# Nanobody mutations at a helical face of a bacterial tetratricopeptide repeat protein

The site on this bacterial tetratricopeptide repeat protein mixes greasy helical side chains with charged and polar groups. A binder must cover the former without stranding the latter away from water. Every structure and effect described here was predicted, and none was measured.

Target sequence: MIKTDPENALFHYMLGLEYLKAEHSGKAVEPLRESIRIKPDYSAAYRELGKALEKEEQTSEAIEIYEKGIDVAEEQGDLQTAKEMRVFVKRLHKK

Starting nanobody (VHH), numbered sequentially: QVQLQESGGGLVQPGGSLRLSCAASGSISSIILNGWYRQAPGKQRELVAAILISGSTGYADSVKGRFTISRDNAKNTVYLQMNSLKPEDTAVYYCTAYDRLTDVLYWGQGTQVTVSS

Predicted complex (target, then binder):
């Protein structure tokens, strides 16, 4: 029985994204971490992992992930994703 | 428990277009992700496009902007529109369906796409 495609960042990213959309944020964390492990320059995965961690009330780790994601997104030229994560970090720091 | 049947493959010139179809039948209520993989001669299989049950899509960098995945829920059919085809797109293309309940990735039989002048 083939369970998943363990060496494909897109597969893990999409699985994590579906868990987030289904309001199962706790289940989204592991796939999103795996996506980043496979493809460390996958800027969208940082954004979604940060969201999952926020929903799990892990605010310090969410900030850490967003900040790494901003650097990655800027290096990749993904300025839209970087802007989104900067907004999220600013919101979380005002606590 | 899920059967997938691809169609639409063939021979096309560089710059051309093809549309692949994948009809799904069987126990599909737990499918949350559909995808298209391809395997070129001497290469590993790669996931090139995926679509969630929610409608969100994702693409491999190598096909982004050229390929579009879509789904018709009334027909239980997933499509891959392939535009601006290159010889490097030559591969067997497989549709897939991921079942959340069983953690099984179902595969179709594959359809050959050949991009050659």
């Amino acid at each position: 029985m083939i369970k998943t495609d363990p060496e494909n960042a897109l597969f893990h990213y999409m699985l994590g994204l579906e868990y987030l959309k289904a309001e199962h944020s706790g289940k989204a964390v592991e796939p999103l971490r795996e996506s980043i492990r496979i493809k460390p320059d996958y800027s969208a995965a940082y954004r979604e992992l940060g969201k999952a961690l926020e929903k799990e009330e892990q605010t310090s780790e969410a900030i850490e992930i967003y900040e790494k994601g901003i650097d990655v997104a800027e290096e990749q030229g993904d300025l839209q994703t970087a802007k989104e994560m900067r907004v999220f970090v600013k919101r979380l720091h005002k606590k | 428990q899920v059967q997938l049947q691809e169609s639409g493959g063939g021979l096309v010139q560089p710059g051309g277009s093809l549309r692949l179809s994948c009809a799904a039948s069987g126990s599909i209520s737990s499918i949350i992700l559909n995808g298209w993989y391809r395997q070129a001669p001497g290469k590993q299989r790669e996931l090139v496009a995926a679509i969630l049950i929610s409608g969100s899509t994702g693409y491999a960098d190598s096909v982004k902007g050229r390929f579009t995945i879509s789904r018709d829920n009334a027909k239980n059919t997933v499509y891959l529109q392939m535009n601006s085809l290159k010889p490097e797109d030559t591969a067997v293309y497989y549709c897939t369906a991921y079942d959340r309940l069983t953690d099984v990735l179902y595969w179709g039989q594959g359809t050959q796409v050949t991009v050659s002048s």

In the starting model, the binder's Leu33, Leu47, Ala50, Leu52 and Tyr98 covered a patch formed by the target's Leu10, Phe11, Met14, Leu15 and Leu17. Around it, binder Tyr37, Ser56 and Asp61 made polar contacts with target Asp5, Lys21 and Lys39, respectively.

## 1. G58W

With G58W, predicted binding suffered greatly. The binder's Gly58, in CDR2, had grazed target Leu10 and Met14, whereas the mutant could not be placed reliably. The position may lack room for an indole ring, or may need glycine's flexibility.

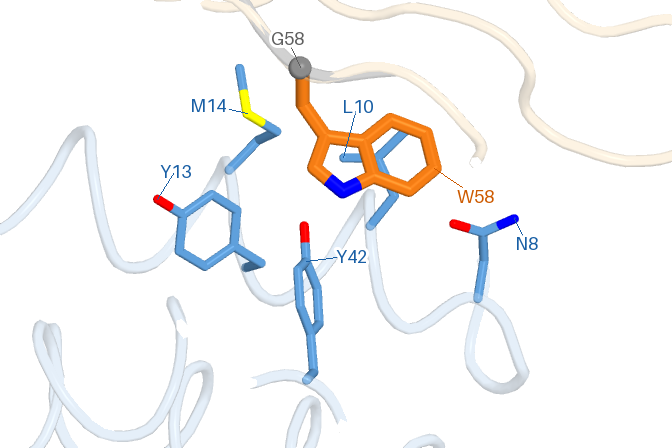
G58W overlaid on the earlier pose near target Leu10 and Met14, with the old side chain gray, the new one orange and target residues blue. These views use one predicted model apiece and draw its polar contacts as dashes; the text counts only contacts that most of the models share.

## 2. A50F+D103Y

A50F+D103Y was predicted to be strongly destabilizing for binding. Binder Ala50 (CDR2) had rested against target Met14, and Asp103 (CDR3) had skimmed target Ile2 and Thr4. No dependable pose emerged. Crowding at Met14 was plausible, but neither mutation was tested alone.

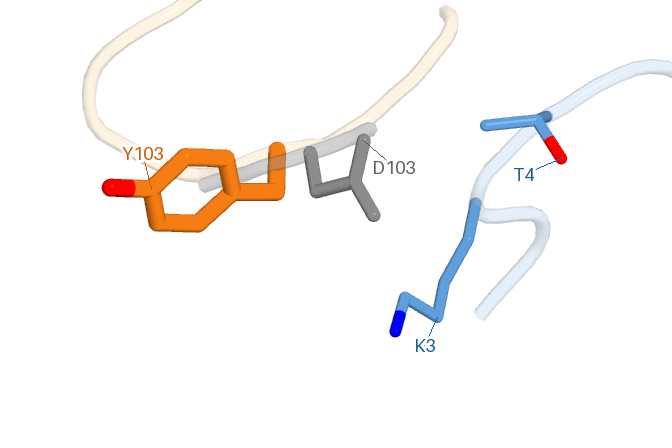
D103Y overlaid on the earlier pose near target Lys3 and Thr4.

## 3. S56F+Y98I

Following S56F+Y98I, the modelled complex was less stable, and its geometry uncertain. Phenylalanine could not replace the hydrogen bond from binder Ser56 (CDR2) to target Lys21. Isoleucine removed the ring that Tyr98 (CDR3) had laid against target Phe11 and Leu15. Either loss could have mattered.

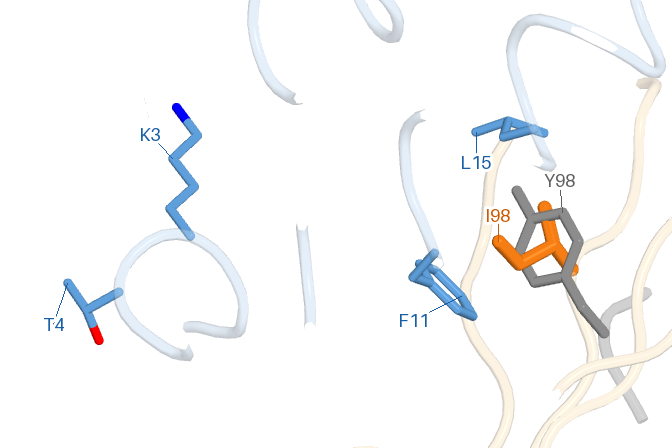
Y98I beside target Phe11 and Leu15.

## 4. S56Y+D103E

For S56Y+D103E, predicted binding improved. Binder residue 56 traded its hydrogen bond to target Lys21 for packing against Met14, Leu17 and Lys21, while Glu103 made no lasting contact. Binder Ile32 and Arg100 also reached target Tyr19. The added ring, which could cover nonpolar surface while retaining a hydroxyl, was the likelier contributor, though it was not isolated. Both mutations were carried forward.

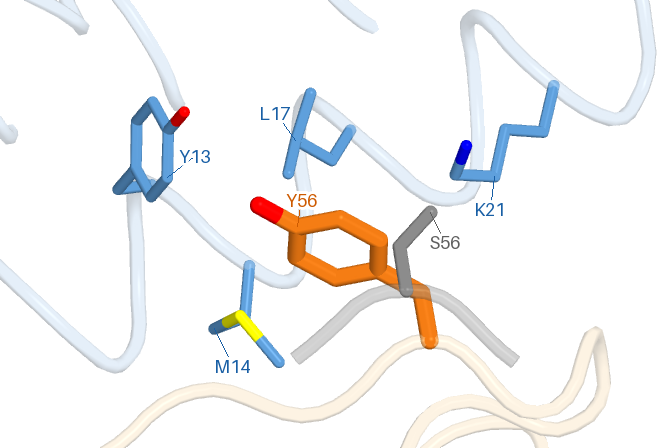
S56Y beside target Met14, Leu17 and Lys21.

## 5. L52F+Y56M

L52F+Y56M was computed to be highly destabilizing relative to the best design so far. Binder Leu52 (CDR2) had fitted against target Met14, Leu17 and Glu18, alongside Tyr56. The mutant had no trustworthy pose, perhaps because phenylalanine was too bulky or methionine poorly replaced the flat tyrosine ring.

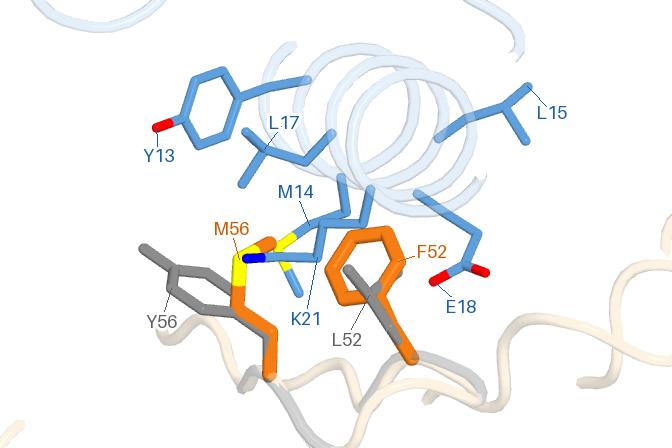
L52F+Y56M overlaid on the earlier pose near target Met14, Leu17, Glu18 and Lys21.

## 6. I32N+S54H

Following I32N+S54H, the predicted complex was about equally stable. In the binder's CDR1, Asn32 gained a hydrogen bond to target Glu18 but gave up isoleucine's contact with Tyr19. In CDR2, His54 lost serine's hydrogen bond to Glu18 and only brushed Glu18 and Lys21. Binder Asp61 regained its salt bridge to target Lys39, while some packing elsewhere disappeared. Gains and losses apparently cancelled, and the pair was not kept.

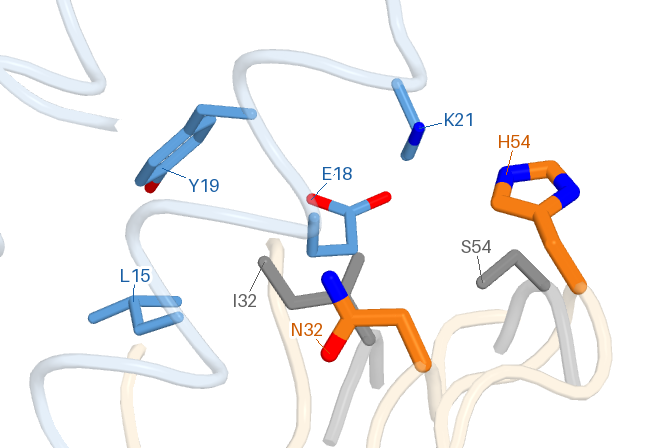
I32N+S54H beside target Glu18, Tyr19 and Lys21.

## 7. L33A+G58D

With L33A+G58D, predicted binding suffered severely, and no convincing pose remained. Alanine removed most of the CDR1 side chain that had covered target Phe11 and Met14. Aspartate introduced a charge where Gly58 had approached target Leu10 and Met14. Either change could have disrupted this nonpolar region.

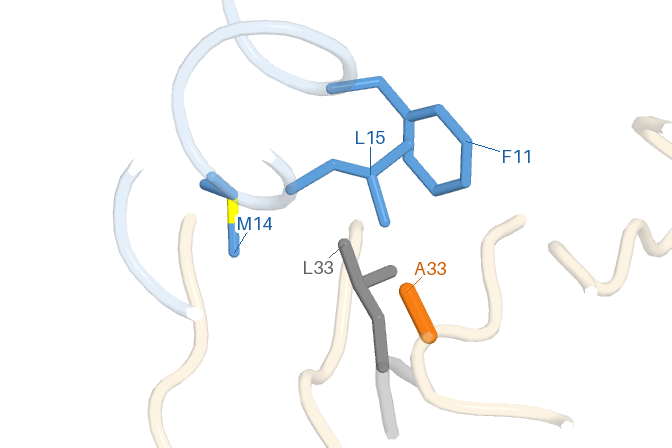
L33A beside target Phe11, Met14 and Leu15.

## 8. R100I

R100I was predicted to destabilize binding. Like arginine, the new CDR3 isoleucine lay against target Tyr19, but other binder contacts vanished: Ile32 with Tyr19, Leu52 with Leu17, and Ile53 with Glu18. Arginine's long, flexible chain may have met the ring while letting neighboring loops settle more closely.

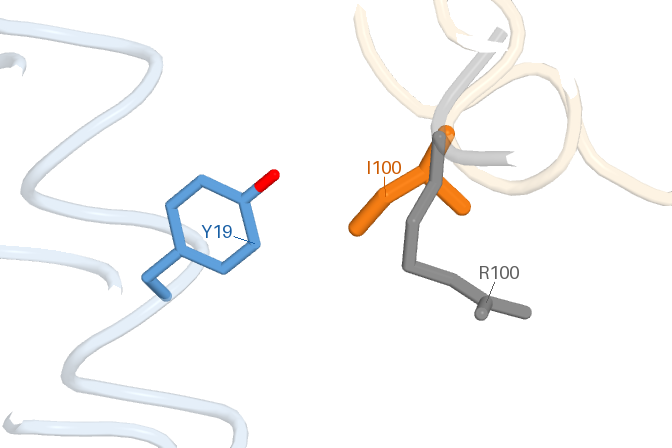
R100I beside target Tyr19.

## 9. D99S

Following D99S, the modelled complex was about as stable as before. Neither aspartate nor serine at this CDR3 position touched the target consistently, suggesting that the charge mattered little. Asp99 was retained.

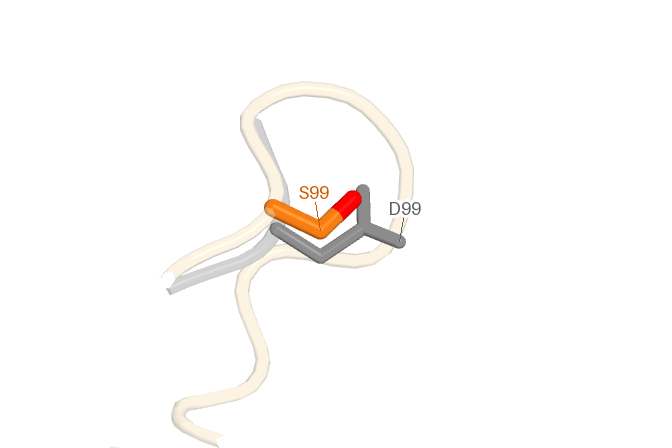
D99S, with no target residue close enough to be drawn.

## 10. Y56M+G58N

For Y56M+G58N, predicted binding fell sharply, leaving the pose unresolved. The binder lost the ring that had covered target Met14, Leu17 and Lys21, and acquired an amide near Leu10. Every replacement of Gly58 had now accompanied a large predicted loss, although only tryptophan was tested alone.

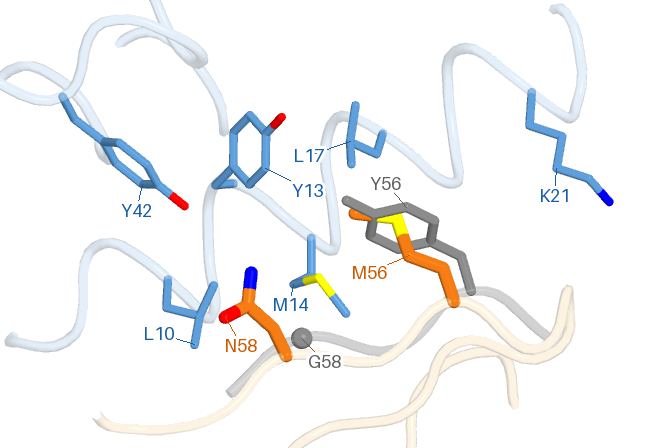
Y56M+G58N near target Leu10, Met14, Leu17 and Lys21.

## 11. S54R

S54R was computed to be roughly neutral for binding. Binder Arg54 replaced serine's hydrogen bond to target Glu18 with a salt bridge and leaned against Glu18, Lys21 and Ala22. However, binder Ile53 lost contact with Glu18, and Tyr56 with Met14 and Leu17. The lost packing may have offset the ion pair. Ser54 was retained.

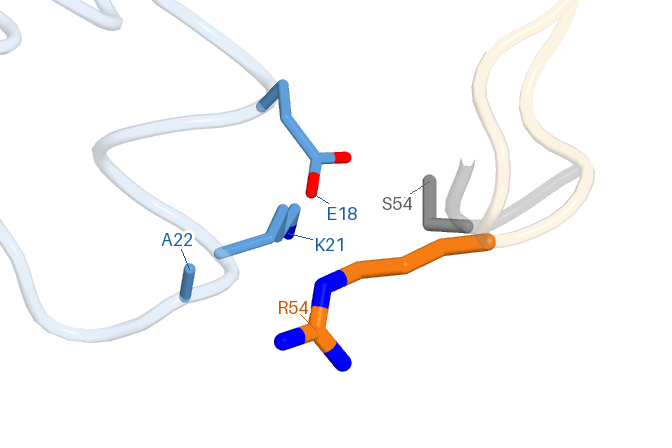
S54R beside target Glu18, Lys21 and Ala22.

## 12. L52I

Following L52I, the predicted complex was far more stable. Isoleucine contacted the same target residues as leucine: Met14, Leu17 and Glu18. Next to it, however, binder residues 53 and 54 gained backbone hydrogen bonds to Glu18, and Ser54 met Lys21, although Tyr56 left Met14. Branching closer to the backbone may have shaped CDR2 to receive the carboxylate. This became the best design so far.

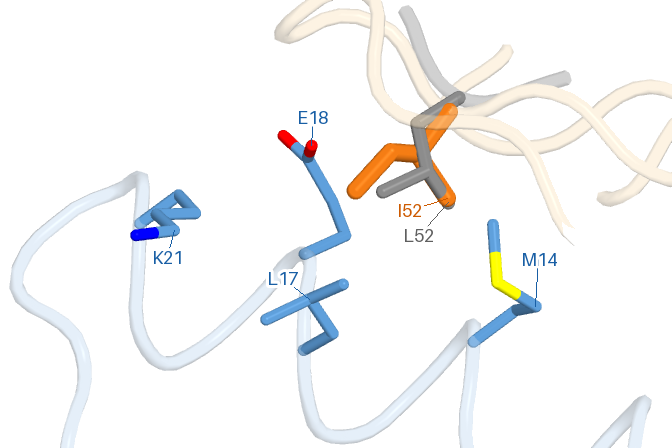
L52I beside target Met14, Leu17, Glu18 and Lys21.

## 13. I53A+L105V

With I53A+L105V, predicted binding improved. In CDR3, binder Leu105 had only skimmed target Met1, Lys3 and Phe11, whereas valine settled against Phe11. Ala53 gave up isoleucine's packing and backbone hydrogen bond with target Glu18, retaining only a faint contact. A closer fit at Phe11 may have outweighed that loss, but the effects were not separated. Both mutations were carried forward.

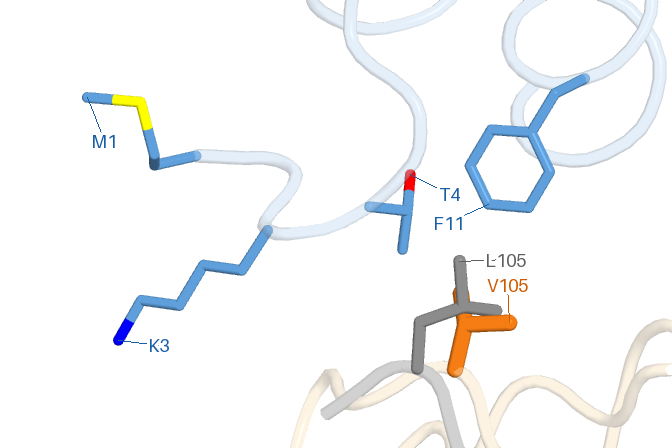
L105V beside target Met1, Lys3, Thr4 and Phe11.

## 14. L33V+I52L

L33V+I52L was predicted to be strongly destabilizing. Binder Leu33 had spanned target Phe11, Met14 and Leu15; the shorter valine reached only Leu15, which binder Ile32 now also touched. Leu52 kept isoleucine's partners, but binder Ser54 lost contact with target Lys21. Reversing the favorable L52I probably contributed, as may the thinner coverage of the patch.

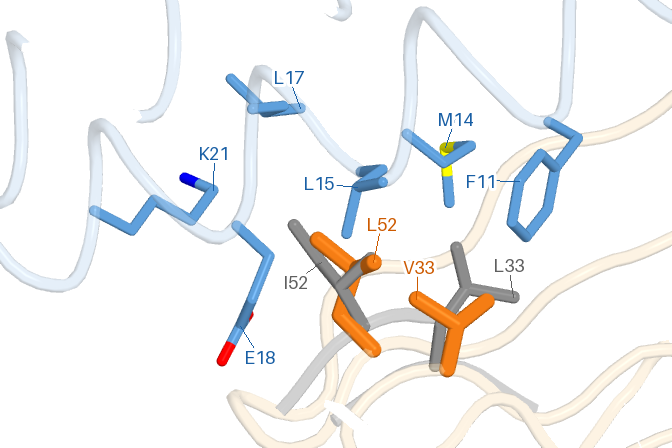
L33V+I52L beside target Phe11, Met14, Leu15, Leu17 and Glu18.

## 15. I52S+Y98K

Following I52S+Y98K, the modelled complex was much less stable. Binder Ser52 hydrogen-bonded to target Glu18 but no longer covered Met14 and Leu17. Lys98 formed a salt bridge with target Asp5 and still met Phe11 and Leu15, but lost tyrosine's contact with Thr4. Binder Leu33 also left Leu15, and Tyr56 lost a hydrogen bond it had by then formed with Lys21. The new polar bonds apparently could not repay the lost nonpolar burial.

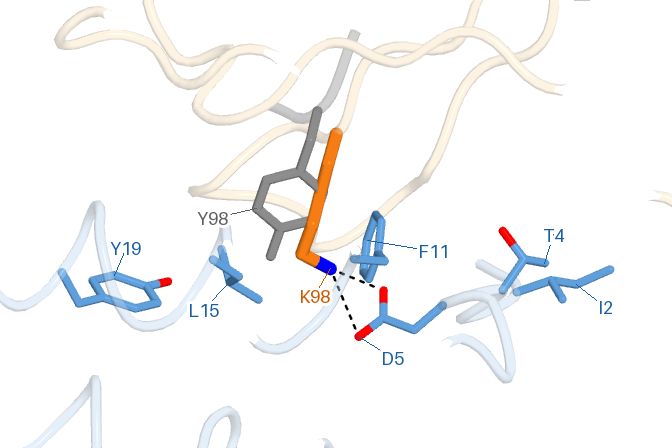
Y98K beside target Thr4, Asp5, Phe11 and Leu15.

## 16. Y98T+R100W

For Y98T+R100W, predicted binding suffered greatly. Binder Tyr98 had covered target Thr4, Phe11 and Leu15, but threonine scarcely reached Phe11. Despite its size, Trp100 merely grazed target Tyr19 and Lys27, where arginine had rested against Tyr19. Both positions lost packing, so either could have been responsible.

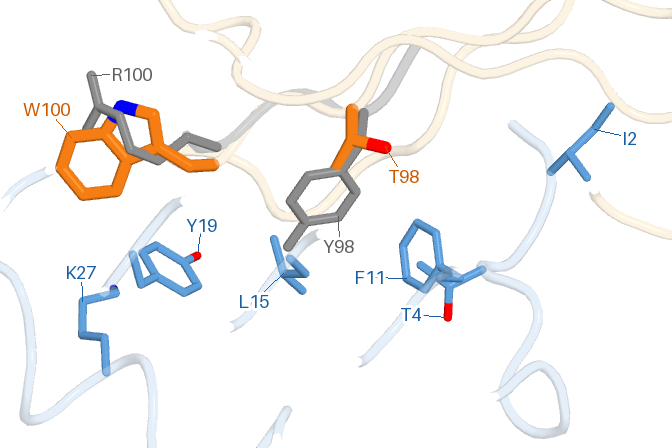
Y98T+R100W near target Phe11, Leu15, Tyr19 and Lys27.

## Final design and interface requirements

The best design overall was design 13, carrying L52I+I53A+S56Y+D103E+L105V. Its interface was modelled with confidence, and its predicted binding was far better than that of the starting nanobody.

Final sequence: QVQLQESGGGLVQPGGSLRLSCAASGSISSIILNGWYRQAPGKQRELVAAIIASGYTGYADSVKGRFTISRDNAKNTVYLQMNSLKPEDTAVYYCTAYDRLTEVVYWGQGTQVTVSS

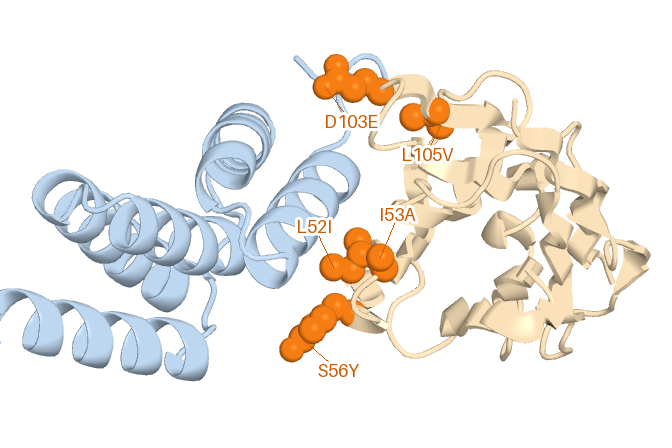
The final complex, with the target pale blue, the binder pale orange and side chains that differ from the start shown as orange spheres.

The predictions favored closely fitted nonpolar side chains over the target's Phe11, Met14, Leu15 and Leu17. The binder supplied these through Leu33, Ala50, Ile52, Tyr98 and Val105, with framework Leu47 covering target Leu10 and Phe11. The clearest preference was for isoleucine over leucine at position 52, alongside Gly58 left unchanged. Paired mutations also pointed, less directly, to a full-length leucine at 33, a small residue at 50 and an aromatic ring at 98.

At the rim, the predictions favored binder Tyr56 against target Leu17 and Lys21, Arg100 against Tyr19, and a CDR2 backbone able to hydrogen-bond to Glu18. Positions 54 and 99 tolerated the changes tried, without predicted benefit. The models argued against adding bulk at 50, 52 or 58, shortening 33 or 98, and trading nonpolar packing for extra salt bridges or side-chain hydrogen bonds.